Biochemist: The target is a bacterial HTH araC/xylS-type domain-containing protein, with this sequence: MPMQHAVIGALPGGKLRRVMAYIQSNLHRELRLAELSAVVHMSPYHFARLFKRATGVSPYRFVVHRRMDASIALLTTSTSSISSIARAVGFKTASHFATTFRRLTGVTPSAYQAGRAGVANSRAATSSARHSA

The starting minibinder is: ESEEEDKEDYIEMLFEELIDRGITRLDEAAEEGVDEVLEELEEELKRRLKEALGDDIDDEEVERALRRFKRRFYREVRRFRQ

Folding the sequences together gives this model.
């Protein structure tokens, strides 16, 4: 029974790619479920269900994860202020960004930026494994 | 069974979105009333549940979701303000 056991109504790959590209291009602003579902011409409920089946996470969690990935890239490659990075990835306040970042990564954005700057500066000299206990 | 899981997943997703919005709003305006923000978020949650689920959610289920939302919102505000 080849394709007969496939999930009927799965989000087609083209629509999935379109909404993921839309999310990536618009991280800097509020992205509501109704807006995302409209990108692919679905009701919010139907979209959320199919999106989760296709990606393993809700659209909201997906957006948050993309924002965190983008913020990590900025924290690693720049000395921009935490406030500037927060706005660039779609948070209205640095405080809320820091709280969310810490919940998901275990450290504050400023500690991450300072540690990555130090790690980046020393990685050329000490790329091997660190001392473990 | 699967439909109830999908409904519950949707409700939880709305919780995450609306709580995030409420925390942001309270953080932007420190003197803004927590209960006023909650009331506005509850109205939006109710509206979005009815719009998305229509006949698949009854008034009792909406009220249970609102009570769950309220408890979670206060918990998250406390955690944020620590």
């Amino acid at each position: 029974m080849p394709m007969q056991h496939a999930v009927i109504g799965a989000l087609p790959g083209g629509k999935l790619r379109r909404v993921m590209a839309y999310i990536q291009s618009n991280l800097h602003r509020e992205l509501r479920l109704a807006e995302l579902s409209a990108v692919v011409h679905m009701s919010p409920y139907h979209f959320a269900r199919l999106f989760k089946r296709a990606t393993g996470v809700s659209p909201y969690r997906f957006v948050v994860h993309r924002r965190m990935d983008a913020s990590i890239a900025l924290l690693t490659t720049s000395t921009s202020s935490i406030s500037s990075i927060a706005r660039a990835v779609g948070f209205k306040t640095a405080s809320h960004f820091a709280t969310t970042f810490r919940r998901l990564t275990g450290v504050t954005p400023s500690a991450y930026q300072a540690g990555r700057a130090g790690v980046a500066n020393s990685r050329a000299a000490t790329s091997s494994a660190r001392h473990s206990a | 069974e699967s439909e109830e899981e999908d409904k519950e997943d949707y409700i939880e997703m709305l919780f995450e979105e609306l709580i995030d919005r409420g925390i942001t709003r309270l953080d932007e305006a420190a003197e803004e009333g927590v209960d006023e923000v909650l009331e506005e978020l509850e109205e939006e949650l109710k509206r979005r549940l009815k719009e998305a689920l229509g006949d698949d959610i009854d008034d009792e289920e909406v009220e249970r979701a609102l009570r769950r939302f309220k408890r979670r919102f206060y918990r998250e505000v406390r955690r944020f303000r620590q």

Structural biologist: All structures and outcomes here are computed, and no experiment backs any verdict on binding.

Biochemist: The first step is D to S at position 27, in the binder's first helix. The aspartate rests against the target's T93 and hydrogen-bonds to it. What happens?

Structural biologist: Predicted affinity increases, and this design becomes the incumbent. Serine keeps both interactions with T93. Elsewhere, binder E16 gains a hydrogen bond to target S58, while binder Y10 loses touch with target A48. A compact, neutral hydroxyl may suit T93 better than a carboxylate.

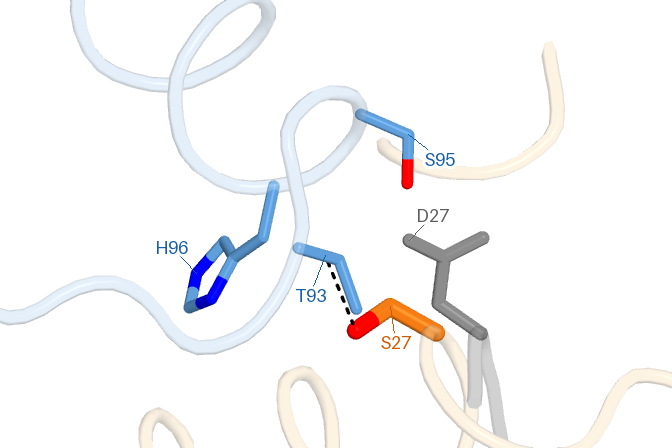
D to S at position 27 near target T93, S95 and H96, with the old side chain gray, the new one orange and target residues blue. Only one of the repeated predictions is pictured each time, with dashes for its possible hydrogen bonds; a bond that most other predictions lack is treated as absent in the text.

Biochemist: What about D to L at position 9, where the aspartate forms a salt bridge with target K52?

Structural biologist: It underperforms badly in silico, and no reliable binding arrangement emerges. Leucine cannot pair with the lysine's charge, which suggests that this bridge helps anchor the helix.

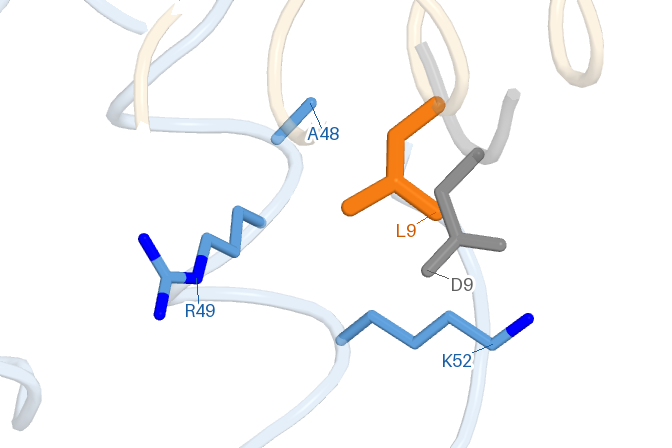
D to L at position 9, with target A48, R49 and K52.

Biochemist: In the third helix, binder F80 lies against target S95, H96 and T99. How does F to Y at position 80 fare?

Structural biologist: Predicted affinity is essentially unchanged, so the incumbent stays. Tyrosine still packs against H96 and T99 and hydrogen-bonds to S95. The shared aromatic ring probably does the useful work.

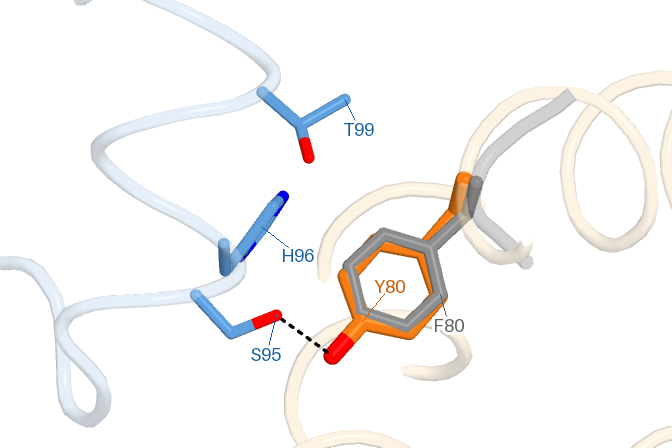
F to Y at position 80, with target S95, H96 and T99.

Biochemist: And E to D at position 1, a terminal loop residue with no lasting target contact?

Structural biologist: It ties with the incumbent in silico and is not kept. The aspartate has the same charge and finds no steady partner either.

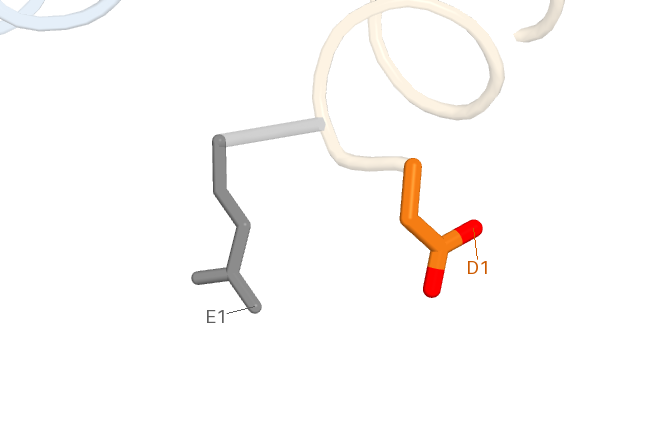
E to D at position 1, with the old binder laid onto the new pose and no target residue near enough to draw.

Biochemist: The next step is S to L at position 27, replacing the serine that touches and hydrogen-bonds to target T93.

Structural biologist: Predicted affinity decreases sharply, leaving no trustworthy model of the complex. Leucine is bulkier and its side chain cannot hydrogen-bond, so it seems ill suited to this polar contact.

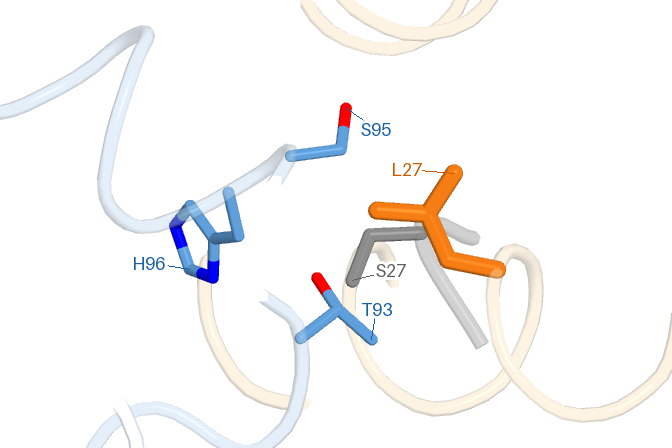
S to L at position 27, with target T93, S95 and H96.

Biochemist: Its neighbor, binder E28, leans on target K92 and T93. What does E to Y at position 28 do?

Structural biologist: That variant underperforms in silico. Tyrosine reaches T93 but loses K92. A flexible, negative side chain is plausibly a better neighbor for the lysine, even without a salt bridge.

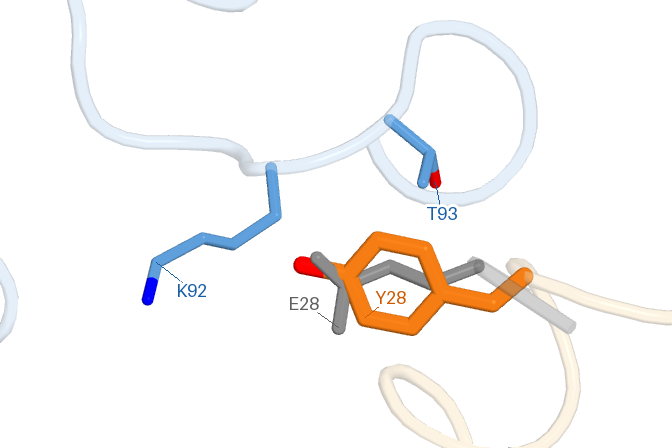
E to Y at position 28, with target K92 and T93.

Biochemist: Now I to T at position 23, where the isoleucine packs against target H96?

Structural biologist: Predicted affinity decreases. Threonine trades that packing for a hydrogen bond to H96. Binder Y10 regains target A48, and binder F80 slips off target S95. I infer that nonpolar contact with the histidine is worth more here than the new bond.

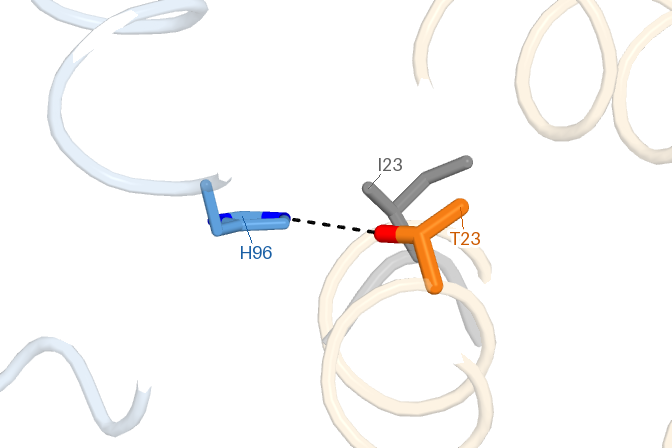
I to T at position 23, with target H96.

Biochemist: Take S to N at position 27, again changing the binder's hydrogen-bonding partner for target T93.

Structural biologist: It underperforms by a wide margin in silico, with no dependable pose. Polarity alone is evidently not enough. Size cannot be the whole explanation either, since the similarly sized aspartate was accommodated. The precise hydrogen-bond geometry may matter.

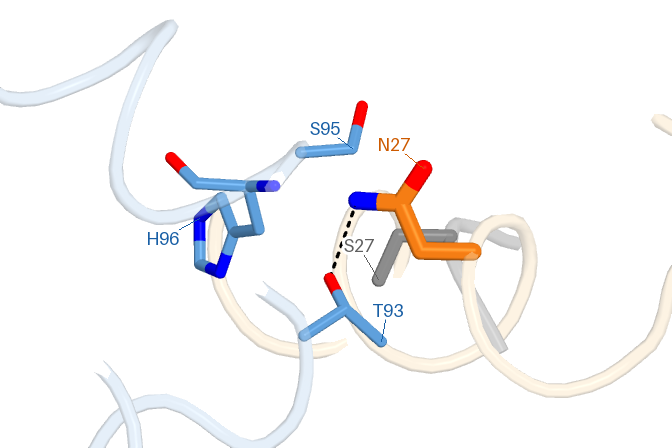
S to N at position 27, with target T93, S95 and H96.

Biochemist: Binder T24 packs against target K92 and hydrogen-bonds to H96. How about T to N at position 24?

Structural biologist: A decrease in predicted affinity follows. Asparagine preserves both interactions, so the contacts do not explain the loss.

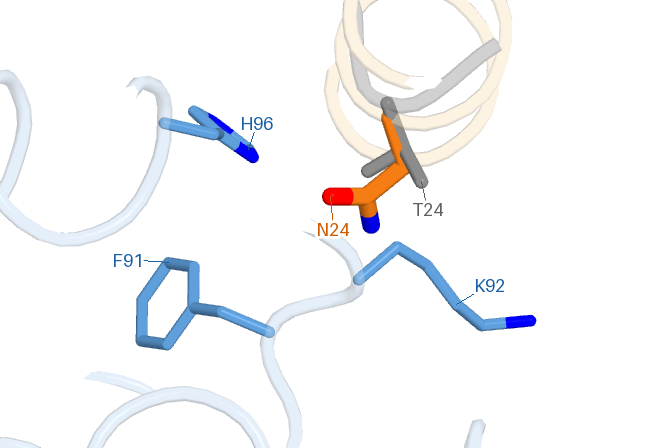
T to N at position 24, with target F91, K92 and H96.

Biochemist: Midway along the first helix, binder M13 sits against target A48, S58 and P59. What comes of M to H at position 13?

Structural biologist: The two perform about equally in silico, and methionine stays. Histidine touches target L33, P59 and Y60 and hydrogen-bonds to the Y60 backbone. These new contacts perhaps make up for those it gives up.

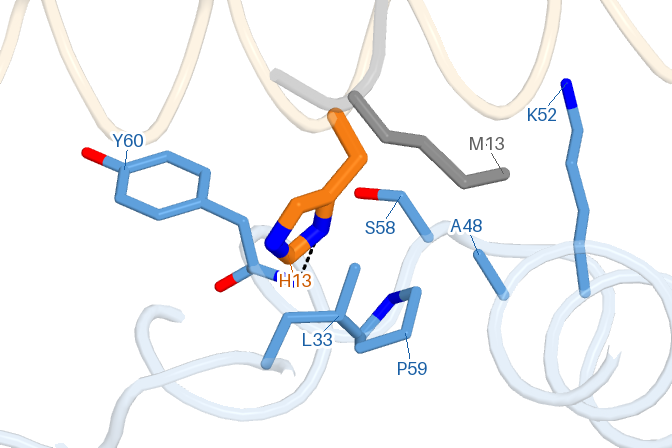
M to H at position 13, with target L33, A48, K52, S58, P59 and Y60.

Biochemist: What of I to N at position 23, the isoleucine lying against target H96?

Structural biologist: Predicted affinity decreases steeply, and the binder cannot be placed with confidence. Both polar replacements fare worse than isoleucine, which points to a need for hydrophobic packing. Threonine retains a methyl group and isoleucine's branching, possibly explaining its smaller penalty.

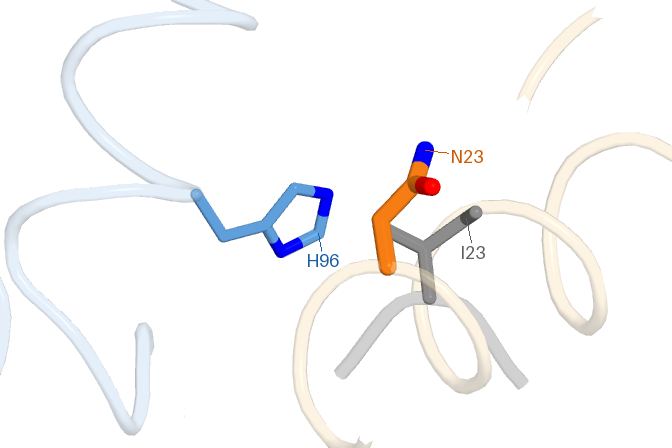
I to N at position 23, with target H96.

Biochemist: Binder D6 packs against target R49 and forms a salt bridge with it. The mutation is D to I at position 6.

Structural biologist: In silico it underperforms severely and yields no credible complex. As at position 9, a hydrophobic side chain replaces an acid facing a basic residue. This end of the helix seems to depend on complementary charge.

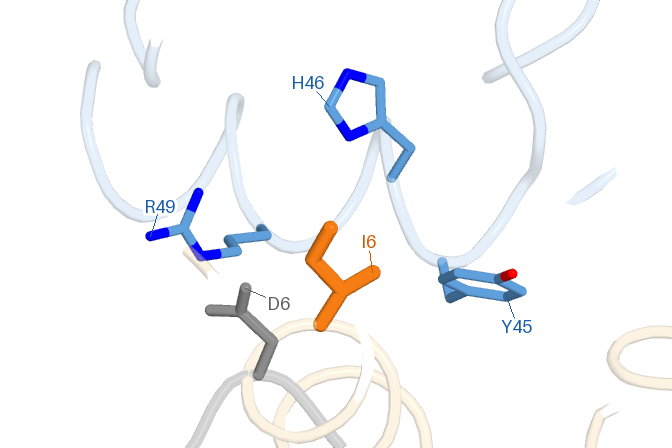
D to I at position 6, with target Y45, H46 and R49.

Biochemist: Then E to G at position 16? The glutamate hydrogen-bonds to target S58, packs against Y60 and makes a salt bridge with R61.

Structural biologist: There is a large decrease in predicted affinity, and the pose becomes uncertain. Glycine has no side chain to supply those interactions, and it may also loosen the helix.

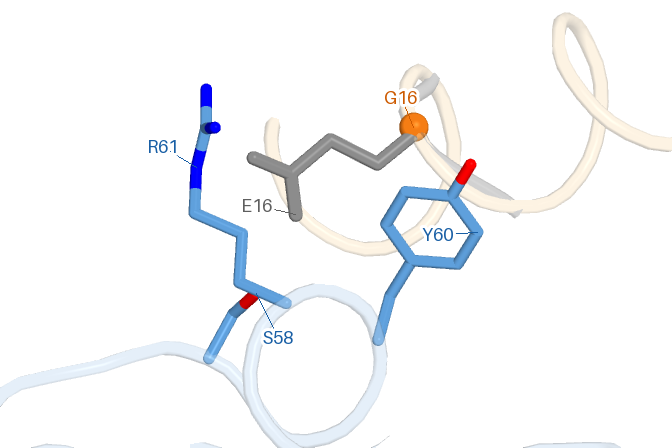
E to G at position 16, with the variant laid onto the earlier design's pose and target S58, Y60 and R61 drawn.

Biochemist: Beside it, binder E17 hydrogen-bonds to the backbone of target L33. How does E to F at position 17 compare?

Structural biologist: It underperforms the incumbent in silico. The ring packs against target Y60, but the backbone bond is gone, as is the salt bridge from binder R21 to target E30. The added packing apparently does not repay those polar losses.

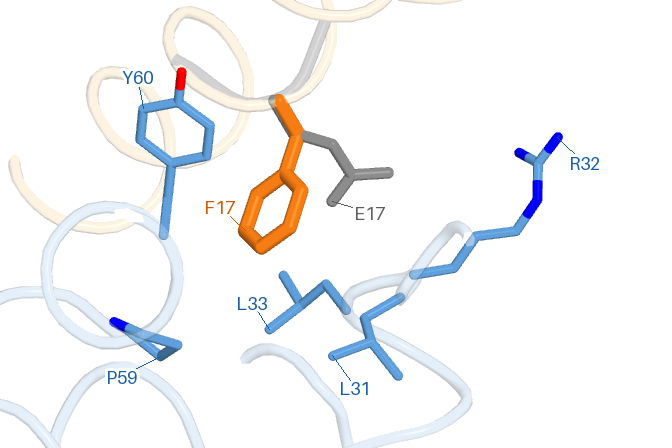
E to F at position 17, with target L31, R32, L33, P59 and Y60.

Biochemist: Consider T to S at position 24, where threonine touches target K92 and hydrogen-bonds to H96.

Structural biologist: This one outperforms in silico and becomes the incumbent, alongside the serine at 27. The new serine simply rests against H96, without the hydrogen bond or the K92 contact. Binder Y10 picks up target A48 and binder E17 picks up target Y60, while binder E16 loses its bond to target S58. With asparagine worse and serine better, a smaller side chain may let the helix settle more favorably.

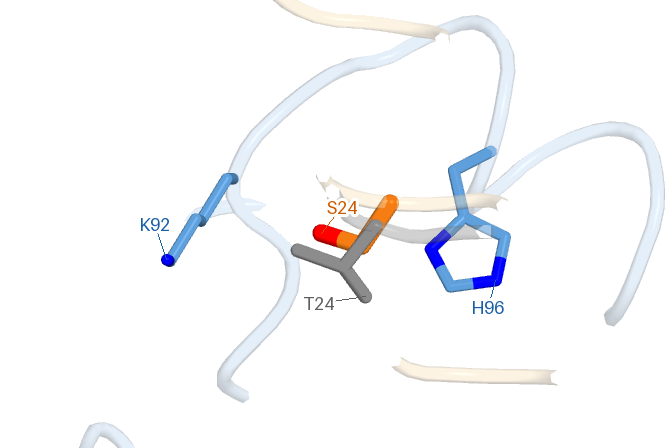
T to S at position 24, with target K92 and H96.

Biochemist: What does S to D at position 2 bring? That serine begins the first helix and has no consistent target contact.

Structural biologist: Predicted affinity holds about level, and the mutation is dropped. The aspartate forms no lasting contact either, so its charge probably adds little here.

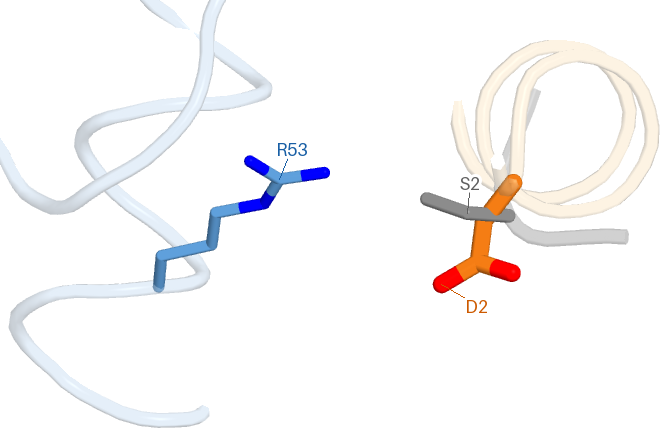
S to D at position 2, with target R53.

Biochemist: And E to K at position 16? In the incumbent, the glutamate packs against target Y60 and pairs with R61.

Structural biologist: Predicted affinity decreases greatly. Lysine still touches Y60 but brings a positive charge close to R61. Binder D6 also loses a salt bridge to target R53, and binder E17 leaves Y60. Repulsion is a likely cause and, together with the glycine result, suggests that this position needs its acid.

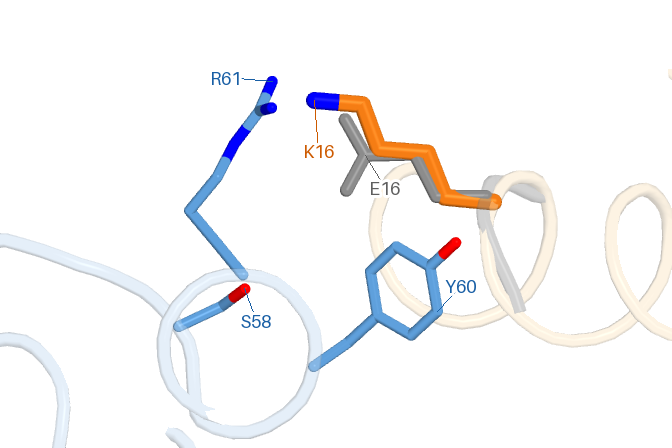
E to K at position 16, with target S58, Y60 and R61.

Biochemist: Binder D20 hydrogen-bonds to target Y60 and H96 and also packs against Y60. What follows from D to G at position 20?

Structural biologist: The variant outperforms in silico and takes over as incumbent, retaining both serine mutations. Glycine only grazes Y60 and H96. Binder E16 recovers its bond to target S58, and binder M13 shifts from target L33 and P59 toward K52. Perhaps the aspartate crowded this spot or was costly to strip of water, though the contacts do not settle it.

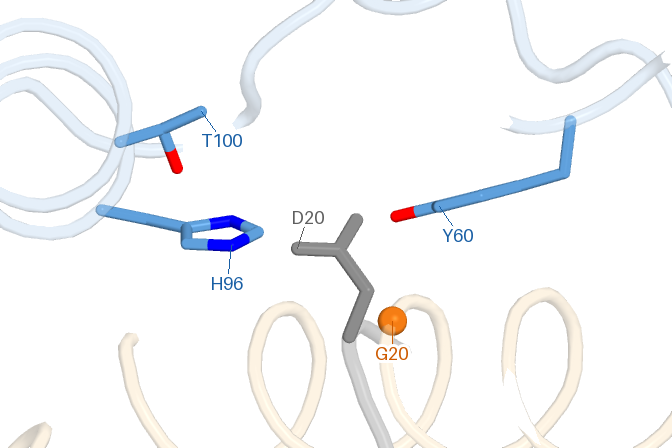
D to G at position 20, with target Y60, H96 and T100.

Biochemist: How about S to G at position 27, where the serine still packs against target T93 and hydrogen-bonds to it?

Structural biologist: It underperforms heavily in silico and is discarded. Glycine makes almost no contact with T93. Given the aspartate, leucine and asparagine results, the position seems to need a short side chain with a well-placed hydrogen bond.

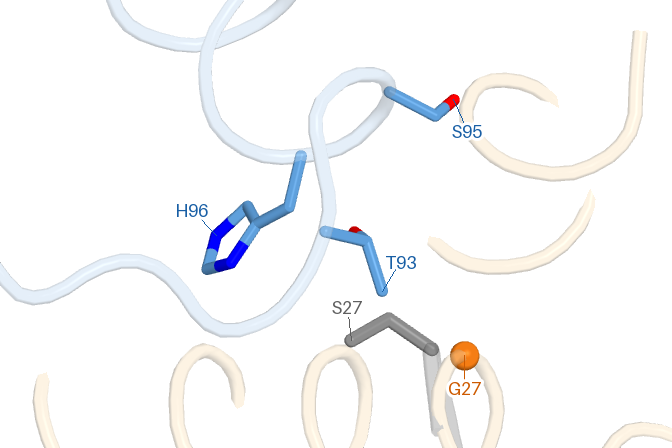
S to G at position 27, with target T93, S95 and H96.

Biochemist: Which design is best overall?

Structural biologist: The one combining D to S at position 27, T to S at position 24 and D to G at position 20. It far outperforms the start in silico, with a confidently modelled interface. Its sequence is: ESEEEDKEDYIEMLFEELIGRGISRLSEAAEEGVDEVLEELEEELKRRLKEALGDDIDDEEVERALRRFKRRFYREVRRFRQ

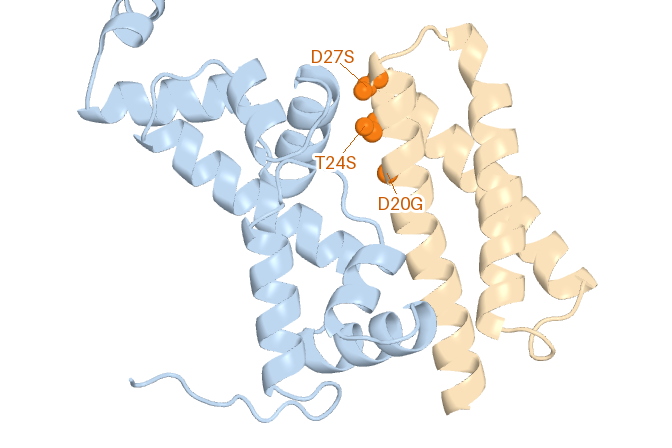
The final complex, with the target pale blue, the binder pale orange and side chains that differ from the start as orange spheres.

Biochemist: So what does this target want from a binder?

Structural biologist: The predictions favor a first helix with acids at positions 6, 9 and 16, facing target R49, K52 and R61. They also favor glutamate at 17 for the target's L33 backbone and at 28 beside its K92. Near target Y60, H96 and T93, they prefer glycine at 20, hydrophobic isoleucine at 23, and serines at 24 and 27. Position 80 accepts phenylalanine or tyrosine, and position 13 methionine or histidine. Binder Y10 and L53 against target Y45, and the bridges from binder R21 and E76 to target E30 and R103, also contribute contacts but are untested.

The predictions argue against hydrophobic replacements for the acids at 6 and 9, lysine or glycine at 16, aromatic rings at 17 or 28, polar residues at 23, asparagine at 24, and leucine, asparagine or glycine at 27. An extra hydrogen bond is no guarantee of improvement, since the predicted gains at 20 and 24 both come with giving such bonds up.